Substitutions in a Minibinder Against a Bacterial SIR2-like Protein

The starting design is a 79-residue minibinder that lies along an exposed strand of its target, a bacterial SIR2-like domain-containing protein. Every structure and binding outcome described here is a prediction, with no experimental measurement behind it.

Target sequence: MEKVTYILGAGFSAPLGLPVMSNFLFKSKDMYYENQDTYTHFKKVFDSIESLSISKNYYNSNLFNIEEILSLTEMMDFLDGKKLSEAFTKYIADVISYHTPQMKPYDGGALPGNWYDFVFGSSGPLTKYGYFVGNLLRMTFCEGRKAKALPGSDEREFHAAVSKEESIRYSVLTMNYDLVLENVASFVKNHFVTDGTLSFEKSNYDPEWELCHLSKLHGCLEGGIIVPPTWAKGTHPQVVPAWKTAYQVLRDTNHIRFIGYSLPESDSYIKYLLKSAVVGCKHLKTIDVICLDPDGSVKTRFDDLLEFGYYRFKNVSVTDYLDSLVRTTQEIRRNNYGNRTTITMNSLEKVHAAFWASK

Starting design: MGEPRYMTFEELKELLPDLHLRIDDDGVEVYTFDPDVDIDIVEHTEDRVVIRVEDGDYIYFVFVDKDGNITVEEYPRDN

Co-folded model of the target and the binder:
């Protein structure tokens, strides 16, 4: 059984319009001015940011770095007993949630005859992320029949489950707080009849990898956990379980795939997590990096970290990788009578290999 | 025609492991994730529901009466 781990950075979610460090404050101020009654707590955050600014002339380059501001507010809470980090956490959660697109169900409710085109909702920016998650969770879909208790009435019912085939198993480590992956899984669970198995494993390490792990190393908007990455790294009590699971995932994985992760210097402890778990490990076969890198600095940072012979770097948009999944990762089968369709998400590895063979 | 045979849910599951059958107050539901298994509702009356299942070399007719009792007829496929 081959085990594949995706490591996701901010570049994975950026094409969806989620805020990044450089535009976070600007986007949040737009929200505030559009609806001050809903976001009254933003005022406290803006006032705190202003008071933390010693002078715009002396420190202007760092005034809009949300990571640095998070680190300062956490230090002030520790030293002065202020409760700034609690307000800041709510602020970050609200800004990210507001800018996170939602999957839109098929217009009109009931799925049409070509229902297989809509298993991940109506066409939109999240559709390609749906195909990604569908493959990670090994989703399969079918149409069933329901004879209603009233005579002569038959309905089509649409079911989703995890495929039981012996195949590749997936895990995810992410630096992101957002719920993009979780929202796709929840959409399927809410719009298809399921047996309750279409979920990421977020809490415990499953050594058999029957479940797809999702370890959120900096916290999660669900539960209101946001951990600054600069000084309260993997020792923060609320993320220790995620870090322990990530360590086990990395020790057991055969392949590592970085998507949209620039290996920023502020994440120096991620380098030590990787080195302690995987560098020099004999069962690790490949490391692939997919990241937009117009100036070459991301590749340089990965070159400095990795001396692994199977390391590959592709300077492309995450959108290009995800678009390749939409056209190629669903297997559609029809029955002999042509009146029932079954779908299995199972071609990710074939598409991944073809992606690297192109250009 | 084959002889009808009463079956429990467990016996039906052993015979047709890829078939999912649910019987409740809303009605009778049947589905499969196996693309090689064909299913269809071929009769739906006040007295019963009849489901045709093609699986391998056999065609099965699964009869569900108004009380939820299951009987099955088995026929070889036309070769």
């Amino acid at each position: 059984m081959e085990k594949v781990t995706y490591i996701l950075g901010a570049g994975f979610s950026a094409p969806l319009g989620l805020p990044v460090m450089s535009n976070f404050l600007f986007k949040s101020k737009d929200m505030y001015y559009e609806n001050q009654d809903t976001y009254t707590h933003f005022k406290k955050v803006f006032d705190s940011i202003e008071s933390l600014s010693i002078s715009k002339n002396y420190y202007n380059s760092n005034l809009f770095n949300i990571e640095e501001i998070l680190s300062l507010t956490e230090m002030m809470d520790f030293l002065d007993g202020k409760k700034l980090s609690e307000a800041f956490t709510k602020y970050i959660a609200d800004v990210i949630s507001y800018h996170t697109p939602q999957m839109k169900p098929y217009d009109g409710g009931a799925l049409p005859g070509n229902w297989y085109d809509f298993v991940f909702g109506s066409s939109g920016p999240l559709t390609k992320y749906g195909y990604f998650v569908g493959n990670l969770l090994r989703m399969t879909f079918c149409e069933g029949r329901k004879a209603k208790a009233l005579p002569g009435s038959d309905e089509r019912e649409f079911h989703a489950a995890v495929s039981k085939e012996e195949s590749i198993r997936y895990s995810v480590l992410t630096m992101n707080y957002d719920l993009v992956l979780e929202n796709v899984a929840s959409f399927v669970k809410n719009h298809f009849v399921t047996d309750g198995t279409l979920s990421f494993e977020k809490s415990n390490y499953d050594p058999e990898w029957e479940l797809c792990h999702l370890s959120k190393l900096h916290g999660c908007l669900e539960g209101g956990i946001i951990v600054p990455p600069t000084w309260a790294k993997g020792t923060h009590p609320q993320v220790v379980p995620a870090w322990k699971t990530a360590y086990q995932v990395l020790r057991d994985t055969n392949h590592i795939r970085f998507i949209g992760y620039s290996l920023p210097e502020s994440d120096s402890y991620i380098k030590y997590l990787l080195k302690s778990a995987v560098v020099g490990c004999k069962h690790l076969k490949t490391i692939d990096v997919i990241c937009l890198d117009p100036d070459g600095s991301v590749k340089t940072r990965f070159d400095d970290l990795l001396e692994f012979g199977y390391y590959r770097f592709k300077n492309v948009s995450v959108t290009d990788y995800l678009d390749s999944l939409v056209r190629t990762t669903q297997e559609i089968r029809r029955n002999n009578y042509g009146n029932r369709t079954t779908i299995t998400m199972n071609s990710l590895e074939k598409v991944h290999a073809a992606f690297w063979a192109s250009k | 025609m084959g002889e009808p045979r009463y079956m429990t849910f467990e016996e039906l599951k052993e015979l047709l492991p890829d078939l999912h059958l649910r019987i409740d107050d809303d009605g009778v539901e049947v589905y499969t994730f196996d693309p090689d298994v064909d299913i269809d509702i071929v009769e739906h009356t006040e007295d019963r529901v009849v489901i045709r299942v093609e699986d391998g070399d056999y065609i099965y007719f699964v009869f569900v009466d108004k009380d939820g009792n299951i009987t099955v007829e088995e026929y070889p496929r036309d070769n």

The binder's second strand pairs with the target through backbone hydrogen bonds, from binder V28 to target A147 and from binder V30 to target R145. Just beyond it, binder F33 rests against target residues 140 to 142 and 159 to 161. On the third strand, binder D38 meets the target loop from N335 to Y337, while binder I41 and H44 lie against the stretch from R145 to D154. Each new design is compared with the parent sequence, the best one found up to that point.

The first design changes V to S at position 28 and I to Q at position 41, and is predicted to fall far short of the parent sequence. No reliable placement on the target emerges. Binder V28 had paired with target A147, and I41 had covered target R145, A147 and D154. Both are branched, nonpolar residues well suited to strands, so polar replacements may weaken the sheet and its contact surface, though their effects cannot be separated. Neither is kept.

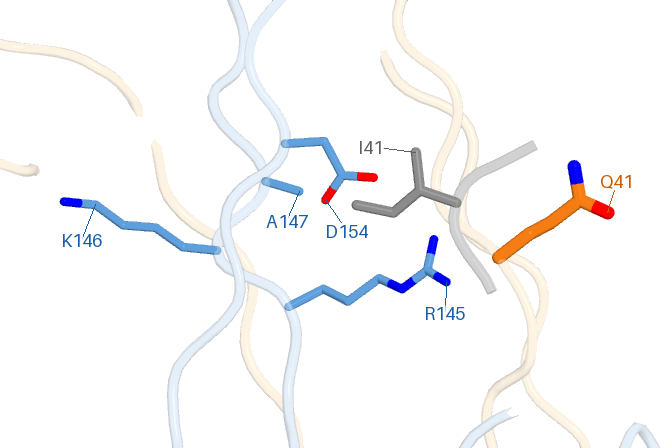
I to Q at position 41 near target R145, K146, A147 and D154, with the old side chain gray, the new one orange and target residues blue. Here and below, any dashes link polar atoms that lie close in one sampled model; the discussion ignores those that don't recur across predictions.

According to the prediction, a design with I to L at position 39 and D to A at position 55 binds better than the parent sequence. On the third strand, L39 lies against target R340 just as isoleucine did, and loop position 55 has no lasting target contact with either residue. Elsewhere, binder H44 gains a backbone hydrogen bond to target G152 and contact with D154, and binder E29 settles against target E157. The benefit may be indirect and cannot be assigned to either substitution. This design becomes the parent sequence.

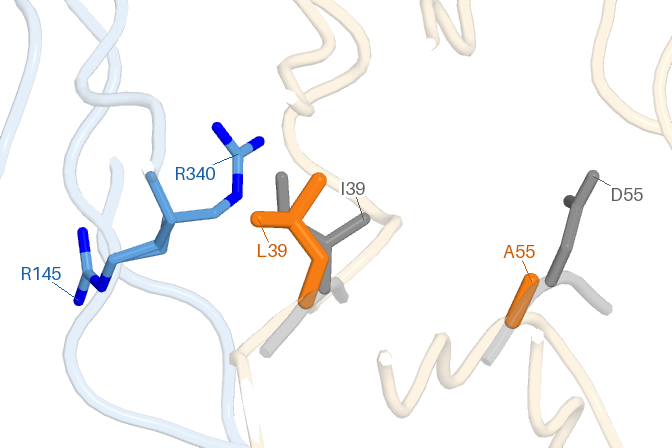
I to L at position 39 and D to A at position 55, with target R145 and R340.

Changing H to F at position 20 leaves predicted binding essentially unchanged. Neither ring makes steady contact with the target from this site on the first strand. Binder H44 loses some contact with target G152 and D154, at no apparent cost. The parent sequence stays.

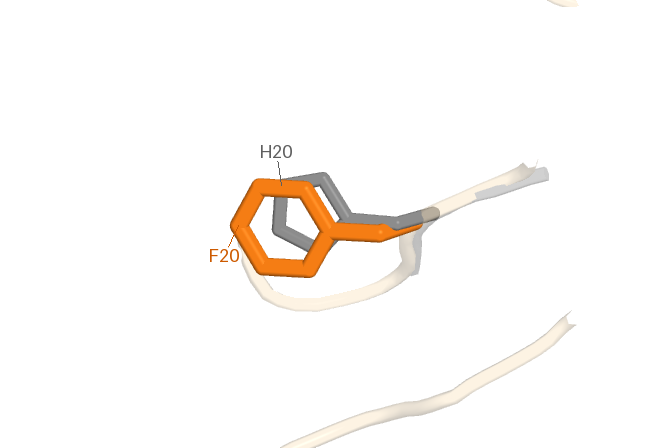
H to F at position 20, with no target residue close enough to draw.

It would seem from the model that E to K at position 29 lowers affinity. On the second strand, E29 sits near the like charge of target E157, but also hydrogen-bonds to target H159. Lysine forms a salt bridge with E157, gives up the H159 bond and lies against target K146. The lost bond and the neighboring positive charge may outweigh the new ion pair. The substitution is dropped.

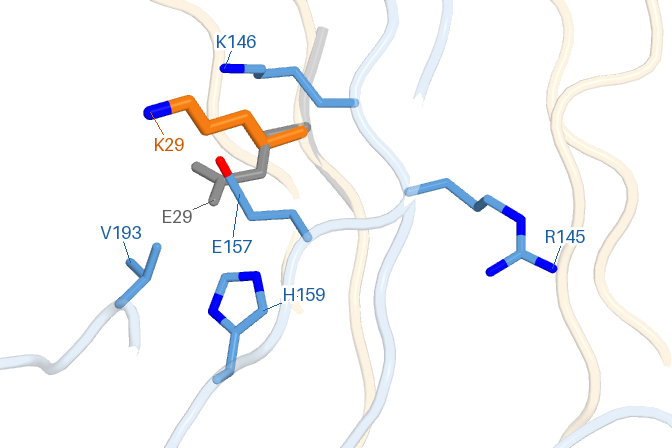
E to K at position 29, with target R145, K146, E157, H159 and V193.

In the design with Y to F at position 31 and E to D at position 54, predicted recognition of the target is poorer. F31, on the second strand, keeps the ring contacts with target C142 and H159. On the fourth strand, the shorter D54 only grazes target Y337, against which glutamate had rested. Hydrogen bonds from binder V37 to target R340 and from binder R77 to target Y337 also disappear. A looser hold on this loop may explain the decline, but the missing tyrosine hydroxyl could also contribute. Neither substitution is kept.

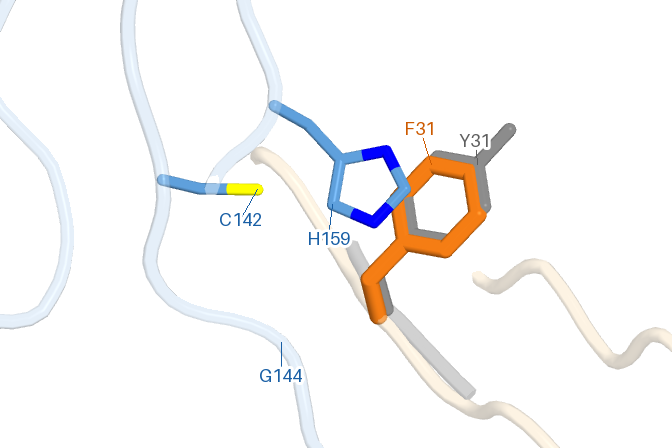
Y to F at position 31, with target C142, G144 and H159.

Carrying D to M at position 26, Y to T at position 31 and R to F at position 77, the modelled complex appears far less stable than that of the parent sequence. In its loop, M26 loses the backbone hydrogen bond to target A149. T31 bonds to the backbone of target E143 and still meets H159, but gives up the ring's contact with C142. F77, near the binder's end, loses arginine's hold on target Y337. With losses at separate sites, no one substitution can be blamed, and all are discarded.

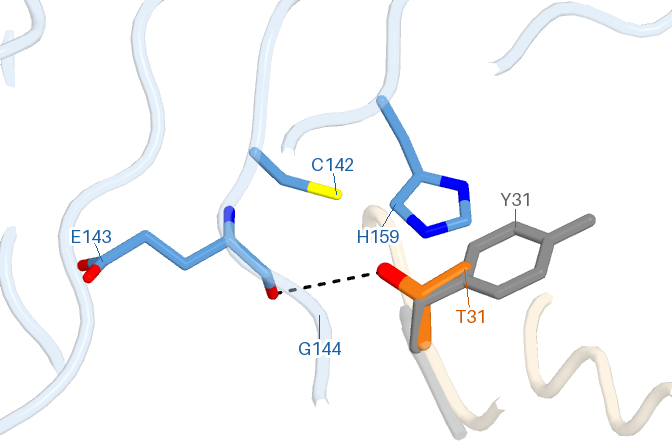
Y to T at position 31, with target C142, E143, G144 and H159.

Assessed with D to K at position 40, the binder underperforms the parent sequence in the prediction. D40, on the third strand, forms a salt bridge with target R145, whereas lysine finds no steady partner. Placing a positive charge near that arginine probably turns attraction into repulsion. Binder R77 also loses its hydrogen bond to target Y337. Aspartate stays.

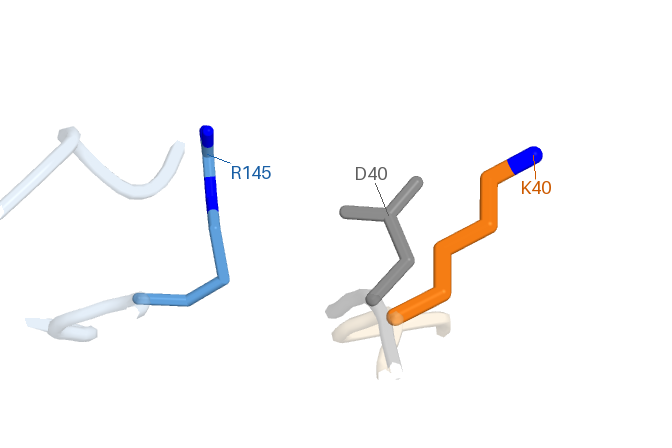
D to K at position 40, with target R145.

According to the prediction, the design with D to Y at position 26 binds far worse than the parent sequence. The backbone hydrogen bond to target A149 survives, but binder H44 loses contacts with target P151 and G152, and binder E29 no longer rests against target H159. The local contacts hardly explain so large a drop. A small acidic residue may suit this loop, near target K146, better than a bulky one, which would also fit the design containing methionine here. Tyrosine is not kept.

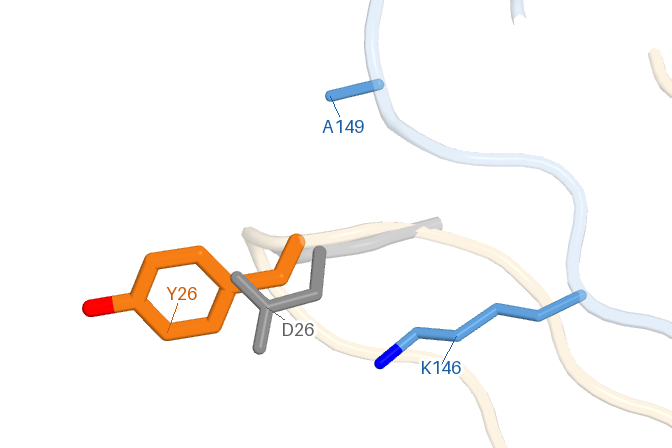
D to Y at position 26, with target K146 and A149.

Changing H to N at position 44 leaves computed binding about the same. From the third strand, histidine touches much of the target stretch from A147 to D154. Asparagine covers less and loses the hydrogen bond to D154, yet bonds to the target backbone at K148, G152 and S153. These backbone bonds may matter more than the ring itself. The parent sequence retains histidine.

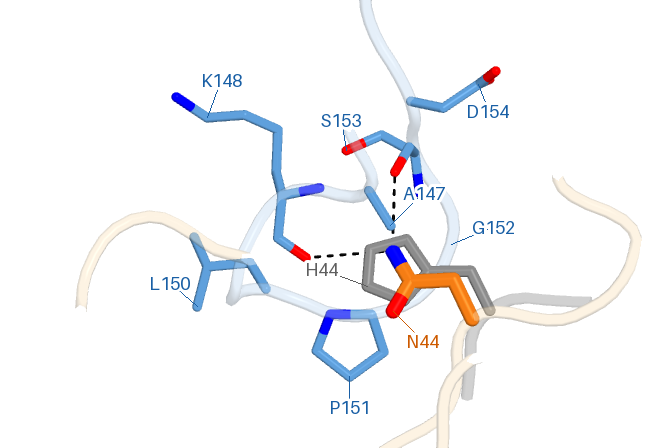
H to N at position 44, with target A147, K148 and L150 through D154.

It would seem that combining H to F at position 20, L to F at position 39 and E to D at position 54 raises predicted affinity. F20 only brushes target D195. F39 keeps the contact with target R340 and also reaches R145, and an aromatic face is well suited to lie against arginine side chains. D54 now hydrogen-bonds to target Y337, which also gains bonds from binder R52 and, through its backbone, binder D38. Binder H44 loses its bonds to target D154 and, backbone to backbone, G152. F39 is a plausible contributor, since the other substitutions have already appeared in designs that did not improve, but it is never tested alone. All three enter the parent sequence.

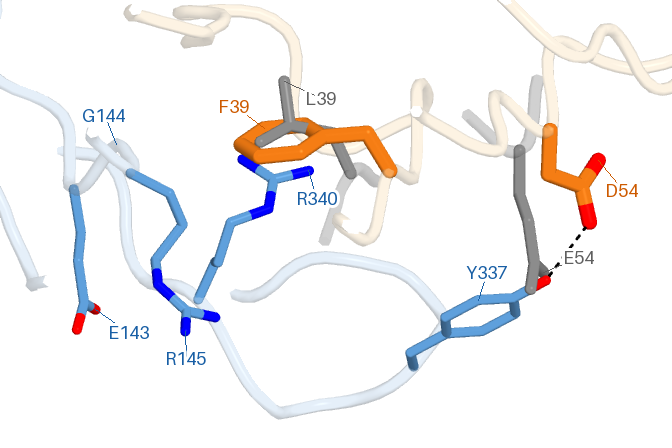
L to F at position 39 and E to D at position 54, with target E143, G144, R145, Y337 and R340.

In the design with E to S at position 29, predicted recognition of the target is better. Glutamate, in this background, forms a salt bridge with target K146 but remains close to the negative E157. Serine removes that repulsion and hydrogen-bonds to E157, while binder D24 takes up a salt bridge with K146 and binder H44 regains its backbone bond to target G152. Taken with the lysine result, this suggests that a site between opposite charges prefers a small, neutral polar residue. S29 is carried forward.

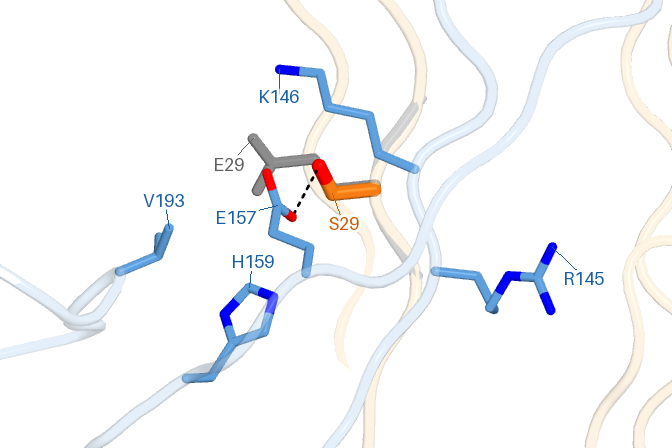
E to S at position 29, with target R145, K146, E157, H159 and V193.

Carrying D to E at position 24, D to T at position 25 and D to N at position 34, the modelled complex appears about as stable as that of the parent sequence. On the first strand, E24 trades the salt bridge with target K146 for a glancing contact. In the loops, T25 skims target A149 as aspartate did, and N34 loses a faint contact with target R340. These contacts seem peripheral, and the parent sequence stays.

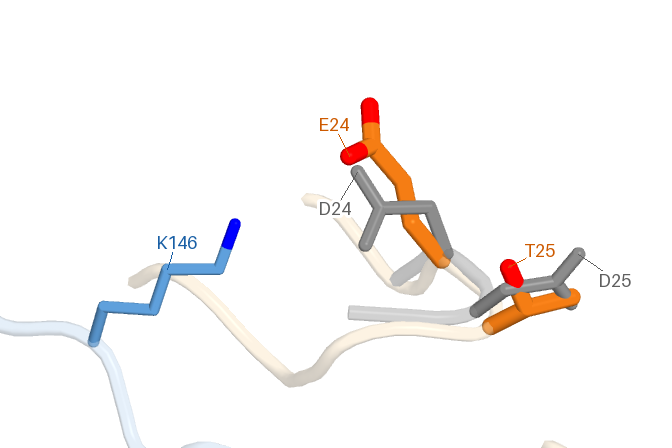
D to E at position 24 and D to T at position 25, with target K146.

Assessed with D to E at position 40, I to L at position 41 and D to E at position 54, the binder is predicted to perform like the parent sequence. E40 loses aspartate's hydrogen bond to target N339, L41 still covers target A147 and D154, and E54 still bonds to target Y337. New hydrogen bonds from binder T32 to target R340 and binder D38 to target N336 may offset the loss. Each substitution preserves charge or nonpolar character, which probably explains the tolerance. None is adopted.

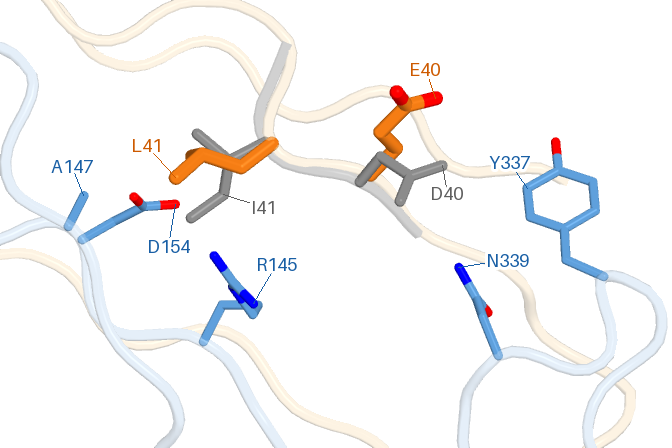
I to L at position 41 and D to E at position 40, with target R145, A147, D154, Y337 and N339.

According to the prediction, the design with V to W at position 30 binds worse than the parent sequence. The backbone hydrogen bond to target R145 persists, so the contacts do not explain the loss. Tryptophan may simply be too bulky for this part of the paired strand. Valine stays.

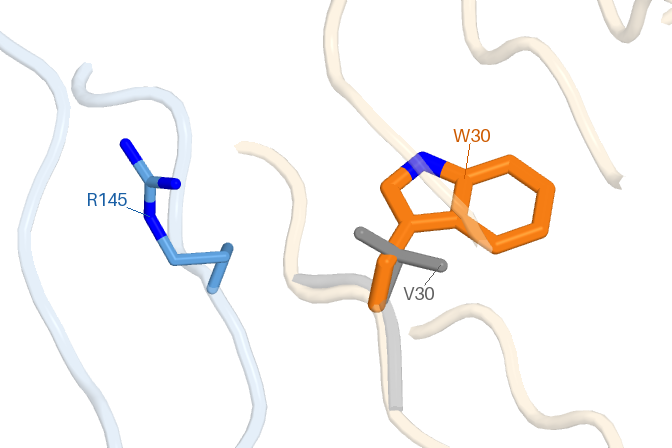
V to W at position 30, with target R145.

Changing F to L at position 20 leaves predicted binding much as it was. Leucine loses the ring's faint contact with target D195. As in the earlier comparison of histidine with phenylalanine, this position seems to contribute little, and the parent sequence is retained.

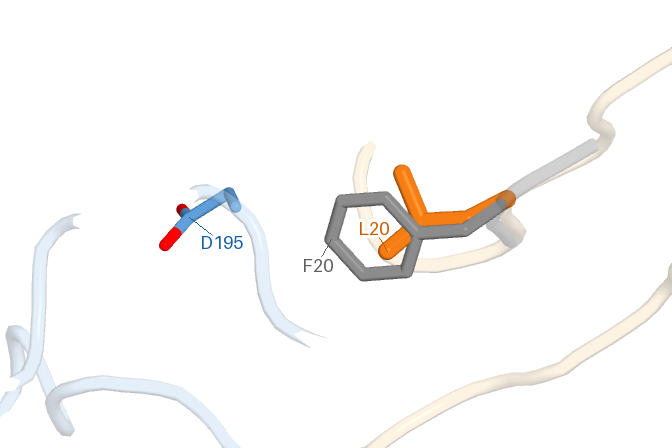
F to L at position 20, with target D195.

The best design overall is the one that introduced S29. It differs from the start by F20, S29, F39, D54 and A55, and is predicted to bind far better, with a confidently modelled interface.

Final design: MGEPRYMTFEELKELLPDLFLRIDDDGVSVYTFDPDVDFDIVEHTEDRVVIRVDAGDYIYFVFVDKDGNITVEEYPRDN

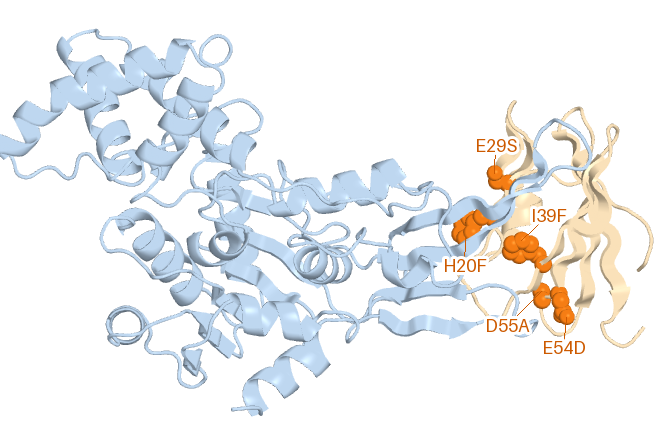
The final complex, with the target pale blue, the binder pale orange and side chains that differ from the start shown as orange spheres.

For this target, the predictions favor a binder that pairs its backbone with target R145, A147 and A149, using valines at binder positions 28 and 30 and aspartate at 26. They favor a small, neutral hydrogen-bonding residue at 29, facing target E157, and an aliphatic residue at 41, over target A147. The best design places aromatic rings at 31 and 33, against target C142 and H159, and at 39, against target R145 and R340, although none of these is tested alone. Position 40 suits an acid, and position 44 accepts histidine or asparagine to bond with the target loop backbone. Binder D38, R52 and an acid at 54 hold the loop around target Y337, while position 20 is permissive. The predictions argue against lysine at 29 or 40, bulky side chains at 26 or 30, and polar replacements at 28 and 41 together.